# Mutations in a nanobody designed against CbpM

The target was the chaperone modulatory protein CbpM from *Saezia sanguinis*.

Target sequence: MNKTTVSATLISTTDPVNADDLAHLCGVQRDWVIRVVEVGILQPMQNTDISQWQFVSQDIARALEARRLEHLLNTNLDAVAMLMELSQEIRRLKSLLQTHGLPY

Starting nanobody, numbered sequentially along the chain: QVQLAETGGGLVQPGGARTLSCAASESFLSKYFIGWYRQAPGKPRELVAEISPKGKALYGDSLKGRFTISRDNAANTVNLQMNNLAPEDTALYYCNAGYISGLEVDQYWGQGTQVTVSS

Structure prediction before any mutation:
């Protein structure tokens, strides 16, 4: 039985993944990937035709976060996008408070 | 930190069944999404199943109801029961744990366990 290493980062291959690969990873349809780009959850490395979109490990992590929020809350991607933006802002503010030694 | 251990892989006959188990170094059943993913040679990694902190399951489209994910609180594991296995199910199966609290987003991947369905 092999011991399993835990990482805080999705370890993708050395290659970027395309939109179809991302959809398979998340268990969703290609249209879902289009919508997460449209609502601003992801920004592909190339802003051309969807067939040319490439996603890196950070994008994969954000896509999994979005899918999980959608699943947990049984809501739509517009709401998920707002929640992710608010969560990011909370993390920023917490970091700022810690930098100044303030409680939160 | 969460440490993940996958067990239960191996060689299986077509039509057979197998249970994969994912264990964590700390109690993760109440805080984490736990998912199983698989990657066959030359194919992208795909979601097999995921269970939310509240026990809600999500399955990949390609499974046709053959797989079941469940939490075992007594053993502190998440199990993937796989039935009616076919050669196309041959893949490296990975456990993934994701934590979302609104303040932190952490994800962890196991090293994977191989399931091979003989033709």
């Amino acid at each position: 039985m092999n011991k399993t290493t835990v990482s805080a980062t999705l370890i993708s291959t050395t290659d970027p993944v395309n939109a179809d690969d991302l959809a398979h990873l998340c268990g969703v349809q290609r249209d879902w990937v289009i919508r997460v780009v449209e609502v601003g959850i992801l920004q592909p490395m190339q802003n051309t035709d969807i067939s040319q979109w490439q996603f890196v490990s950070q994008d994969i992590a954000r896509a999994l976060e979005a899918r999980r929020l959608e699943h947990l809350l049984n809501t739509n991607l517009d709401a998920v996008a707002m929640l992710m933006e608010l969560s990011q802002e909370i993390r920023r503010l917490k970091s700022l408070l810690q930098t100044h030694g303030l409680p939160y | 930190q969460v440490q993940l251990a996958e067990t239960g892989g191996g060689l299986v006959q077509p039509g057979g069944a197998r249970t994969l188990s994912c264990a964590a170094s700390e109690s993760f059943l109440s805080k984490y999404f736990i998912g199983w993913y698989r990657q066959a040679p030359g194919k992208p990694r795909e979601l097999v199943a995921e269970i939310s902190p509240k026990g809600k399951a999500l399955y990949g489209d390609s499974l046709k109801g053959r797989f079941t994910i469940s939490r075992d609180n007594a053993a502190n594991t998440v199990n993937l029961q796989m039935n009616n296995l076919a050669p196309e199910d041959t893949a490296l199966y990975y456990c993934n744990a994701g934590y979302i609290s609104g303040l932190e987003v952490d994800q962890y991947w196991g090293q994977g366990t191989q399931v091979t369905v003989s033709s």

All structures and effects described here were predicted by computation, and none was measured in an experiment.

## Step 1: L103→R

L103→R, in CDR3, gave a much higher predicted affinity and was carried forward. The leucine had only grazed target R91 and K94, and the arginine likewise only grazed Q58, A61 and R91. The pose shifted, however, and hydrogen bonds formed from the binder's G102 backbone to target E65, from binder E104 to target S57, and from binder Q107 to target R68. Binder I100 and Q107 lost their packing on target R68 and L64, respectively. The gain probably came from this rearrangement more than from the arginine's own contacts.

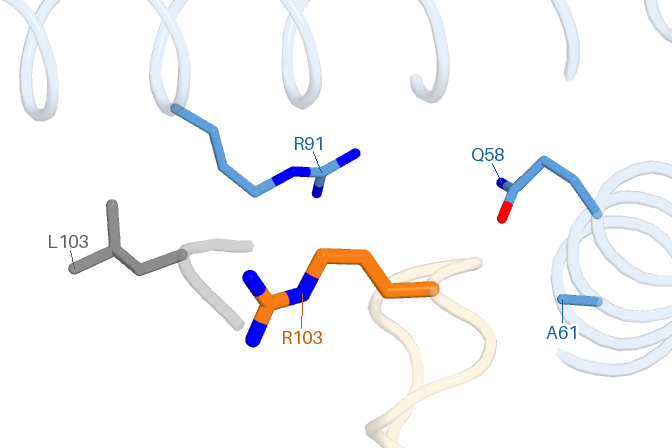
L103→R near target Q58, A61 and R91, with the old binder laid onto the new pose (old side chain gray, new one orange, target residues blue). Dashes in these pictures mark polar contacts in a single prediction; a bond that most other predictions lack is treated as absent in the text.

## Step 2: N96→W

Predicted affinity was far lower with N96→W in CDR3, and the mutation was dropped. The asparagine had hydrogen-bonded to target R68, whereas the tryptophan packed against S57 and Q58 in a different pose. The bulky indole probably could not replace a small polar partner for R68.

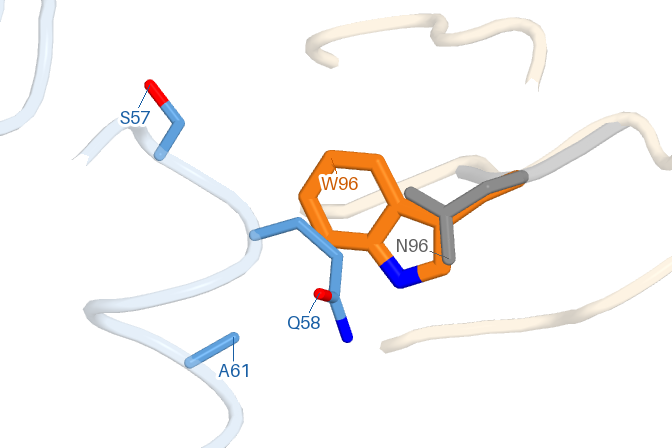
N96→W with target S57, Q58 and A61, the old binder laid onto the new pose.

## Step 3: Y32→R

Y32→R, in CDR1, left predicted affinity essentially unchanged and was not kept. Neither side chain made a lasting contact with the target, which may explain the tolerance. A new hydrogen bond between the binder's Y99 backbone and target R68 brought no net benefit.

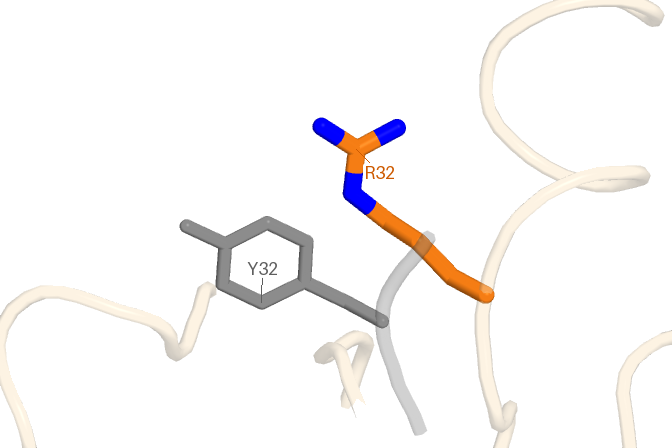
Y32→R, with no target residue close enough to be drawn.

## Step 4: L58→A

With L58→A in CDR2, predicted affinity was much lower, so leucine stayed. It had packed against target R67 and H71, and the alanine variant could not be placed reliably on the target. A methyl group was probably too short to cover the arginine's aliphatic stem and the histidine ring, although no dependable structure was available to show this.

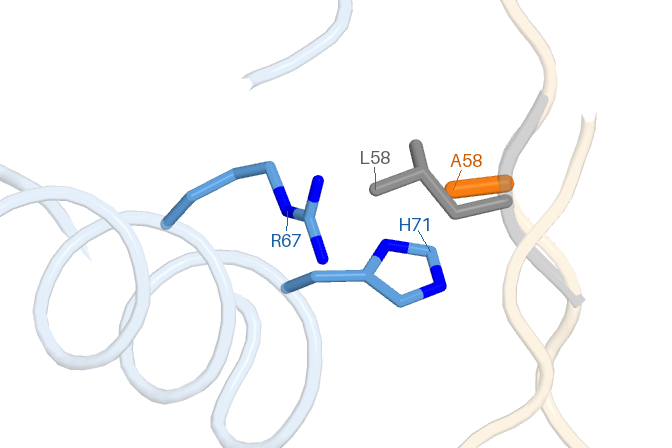
L58→A with target R67 and H71, the variant laid onto the earlier design's pose.

## Step 5: G98→Q

The CDR3 mutation G98→Q gave a far lower predicted affinity and was discarded. Glycine had barely reached target R68, and glutamine hydrogen-bonded to it, but the pose shifted. Binder I100, R103 and V105 gained packing on target L64, Q58 and A61, respectively. In the framework, P44 left target D21, and R45 lost its backbone hydrogen bond and packing with target L25. Making room for the side chain seems to have cost more than its hydrogen bond returned.

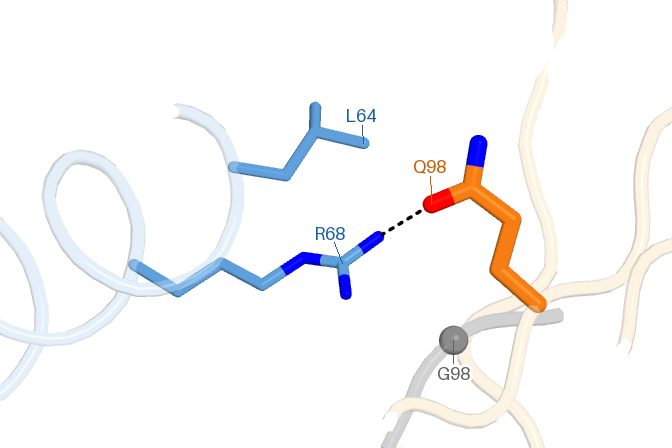
G98→Q with target L64 and R68.

## Step 6: G98→V

Predicted affinity was also much lower for G98→V, which was not retained. Where glycine had lain lightly against target R68, valine packed on S57 in another pose. Since both a polar and a hydrophobic replacement disturbed the complex, this position probably needed glycine's small size or backbone freedom.

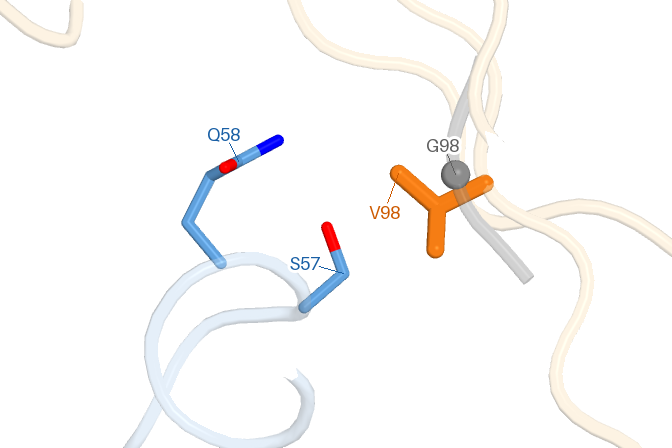
G98→V with target S57 and Q58, the old binder laid onto the new pose.

## Step 7: E104→D

E104→D, in CDR3, made little difference to predicted affinity, and glutamate was kept. The shorter aspartate preserved the hydrogen bond to target S57 but no longer packed against it, while binder W109 gained packing on target L25. Either carboxylate appeared able to partner the serine.

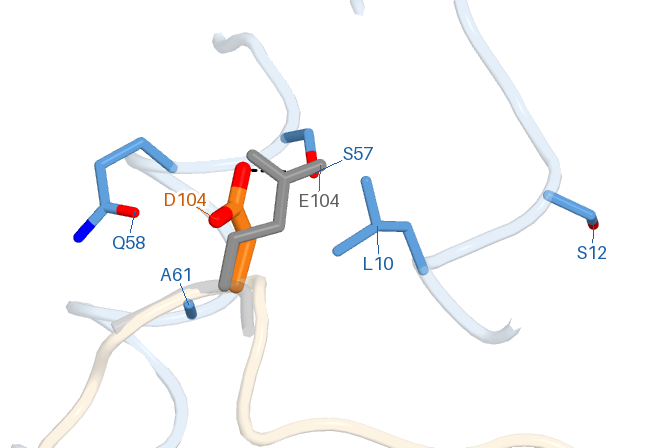
E104→D with target L10, S12, S57, Q58 and A61.

## Step 8: S52→N

S52→N, in CDR2, had a higher predicted affinity and became the best design so far. Serine had only brushed target L72, whereas asparagine hydrogen-bonded to H71 and packed on both H71 and L72. Nearby, binder K54 gained a hydrogen bond to the target's L72 backbone, and binder K56 lost its bond to the H71 backbone. Binder P44 also lost packing on target H24, and R45 its backbone bond with target L25. The longer reach of the amide to this helix plausibly outweighed those losses.

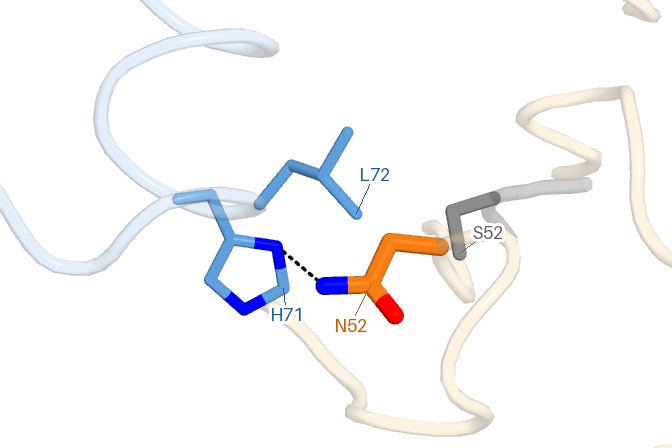
S52→N with target H71 and L72.

## Step 9: G98→V

Tried again in the design carrying N52, G98→V gave a far lower predicted affinity and was set aside. Glycine's light contact with target R68 again gave way to valine packing on S57 in a different pose. The added CDR2 contacts apparently did not relieve the need for glycine.

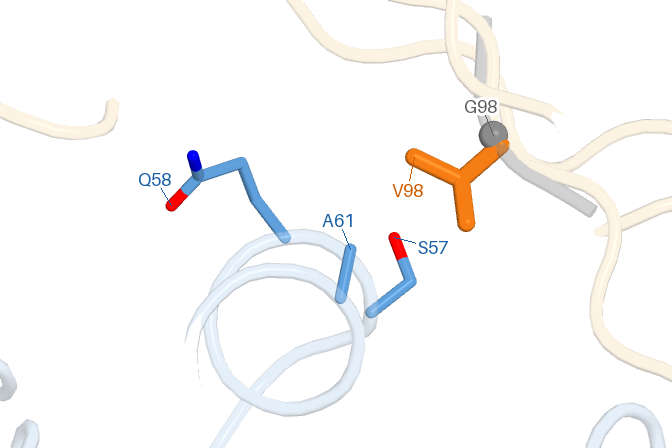
G98→V with target S57, Q58 and A61, the old binder laid onto the new pose.

## Step 10: F33→P

Predicted affinity was lower with F33→P in CDR1, so phenylalanine remained. Its ring had packed on target R68 and L72, but proline reached only R68. The pose shifted, and binder N52 lost its hold on target H71 and L72. New packing by binder P44, V105 and Y108 on target H24, A61 and A8, respectively, did not compensate. A large ring at position 33 probably helped seat CDR2 against the helix.

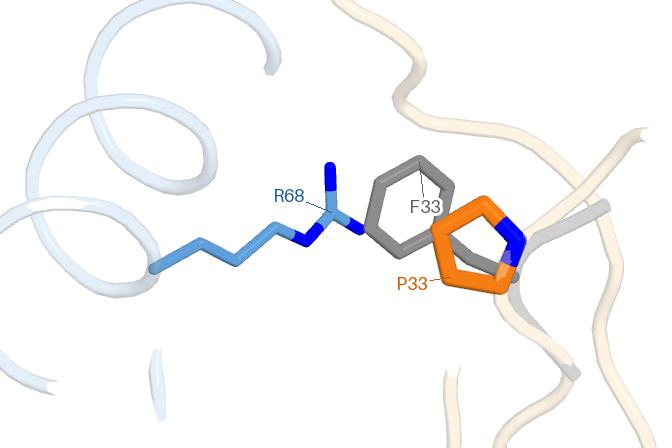
F33→P with target R68, the old binder laid onto the new pose.

## Step 11: R103→F

R103→F had about the same predicted affinity as the best design so far and was not adopted. Arginine had grazed target R91, while phenylalanine packed on S87 and I90 and hydrogen-bonded to R91 through its backbone. In the shifted pose, binder I100 and V105 gained packing on target E65, but binder N52 no longer packed on target L72, nor L58 on H71. Gains in CDR3 may have offset losses in CDR2. The result also suggested that the benefit in step 1 did not require a positive charge.

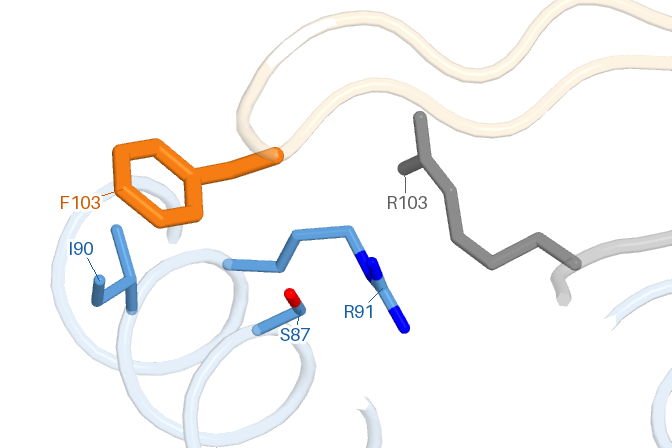
R103→F with target S87, I90 and R91, the old binder laid onto the new pose.

## Step 12: N96→P

N96→P gave a much lower predicted affinity and was rejected. The hydrogen bond to target R68 disappeared, and proline packed on Q58 in a different pose. Neither proline nor tryptophan offers a side-chain oxygen to arginine, which may explain why both fared poorly, although proline could also have distorted the base of CDR3.

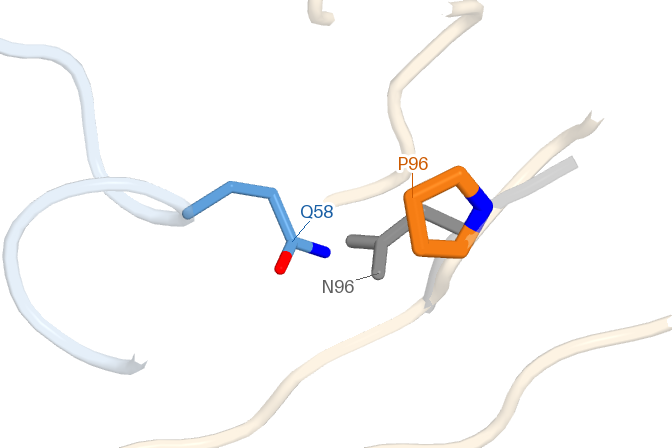
N96→P with target Q58, the old binder laid onto the new pose.

## Step 13: G102→P

Predicted affinity was higher with G102→P in CDR3, and this variant became the best design so far. Glycine's backbone had hydrogen-bonded to target E65, whereas proline's bonded to S87. Binder I100 gained packing on target E65 and R68, and binder R103 on the target's terminal Y104, while binder L58 lost contact with target H71. Proline restricts the backbone and may have held the loop in a shape suited to these surfaces.

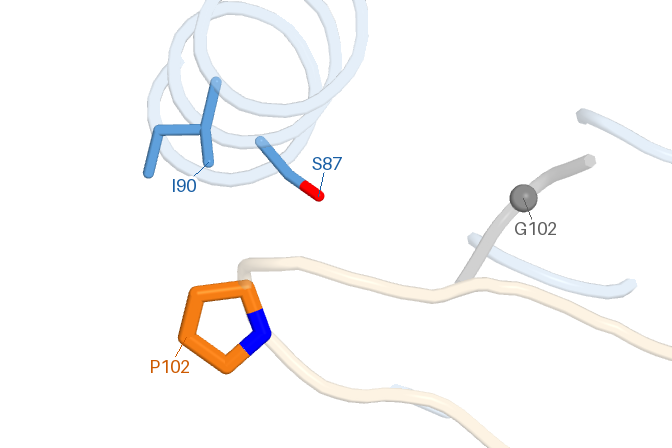
G102→P with target S87 and I90, the old binder laid onto the new pose.

## Step 14: R103→F

In the design carrying P102, R103→F left predicted affinity about level, and arginine stayed. Arginine had packed on target I90 and Y104, and phenylalanine retained only the I90 contact. Binder W109 also lost packing on target I11. Either an aliphatic stem or an aromatic ring seemed adequate against I90.

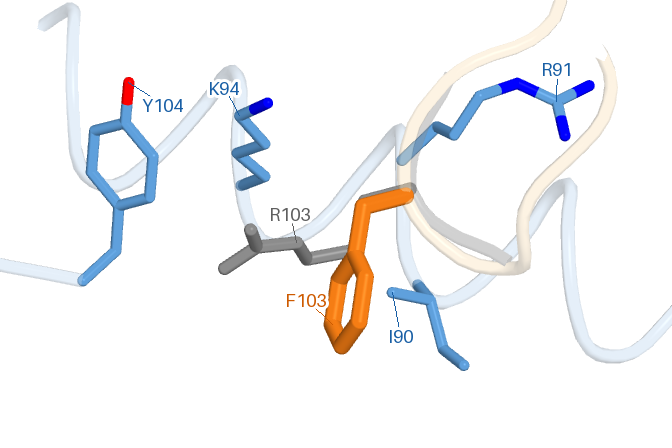
R103→F with target I90, R91, K94 and Y104.

## Step 15: Y108→R

No appreciable change in predicted affinity followed Y108→R in CDR3, and it was not carried forward. Tyrosine had only skimmed target A8, and arginine found no consistent partner. The position probably lay too far out on the rim to matter much.

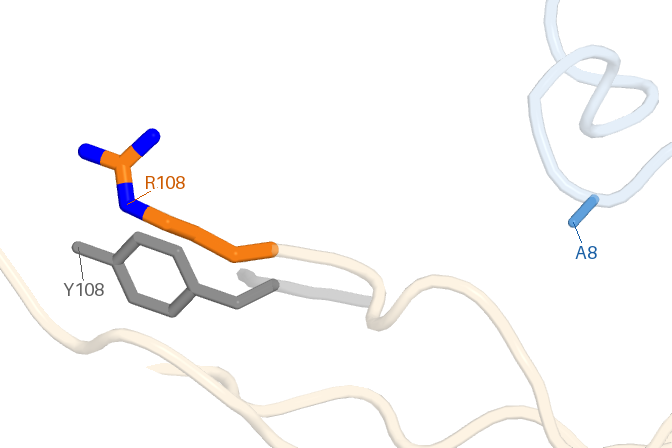
Y108→R with target A8.

## Step 16: F33→W

Predicted affinity was roughly unchanged by F33→W, so phenylalanine was retained. Tryptophan preserved the packing on target R68 and L72 and added a hydrogen bond to the R68 backbone, but binder N52 stopped packing on target H71. Taken with the proline result, this suggested that an aromatic ring spanning R68 and L72 mattered more than which ring it was.

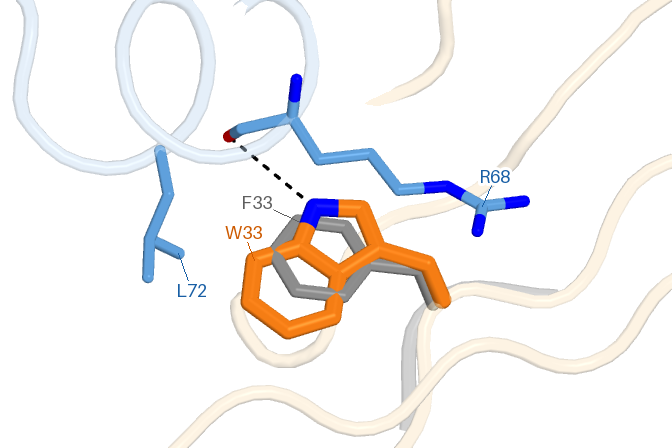
F33→W with target R68 and L72.

## Final design

The best design overall carried S52→N/G102→P/L103→R. Its predicted affinity was much higher than that of the starting nanobody, and its interface was modelled with confidence.

Final sequence: QVQLAETGGGLVQPGGARTLSCAASESFLSKYFIGWYRQAPGKPRELVAEINPKGKALYGDSLKGRFTISRDNAANTVNLQMNNLAPEDTALYYCNAGYISPREVDQYWGQGTQVTVSS

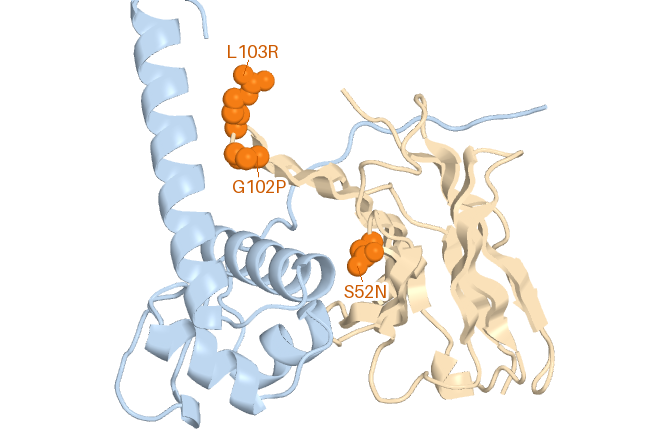
The final complex, with the target pale blue, the binder pale orange and the side chains that differ from the start as orange spheres.

## What the predictions favor for CbpM

The modelled interface centred on the target helix bearing R67, R68, H71 and L72. Against it, the predictions favored an aromatic ring at binder position 33, a small polar partner for R68 at 96 (asparagine), and leucine over alanine at 58 to cover R67. Asparagine at 52 reached H71 and L72 better than serine. Binder E50 formed salt bridges with both target arginines, and binder Y37 and residues 44–47 met the target around D21–G27, with a backbone contribution from L47. These framework and salt-bridge positions were never mutated, so their importance was only inferred.

In CDR3, the predictions favored glycine at 98, proline at 102 next to target S87, and arginine or phenylalanine at 103 against target I90. Binder position 104 accepted either acidic residue, and arginine at the peripheral positions 32 and 108 brought no gain. The changes to avoid were adding a side chain at 98, placing tryptophan or proline at 96, shortening L58 to alanine, and replacing the ring at 33 with proline. An extra hydrogen bond did not by itself raise predicted affinity when contacts elsewhere were lost.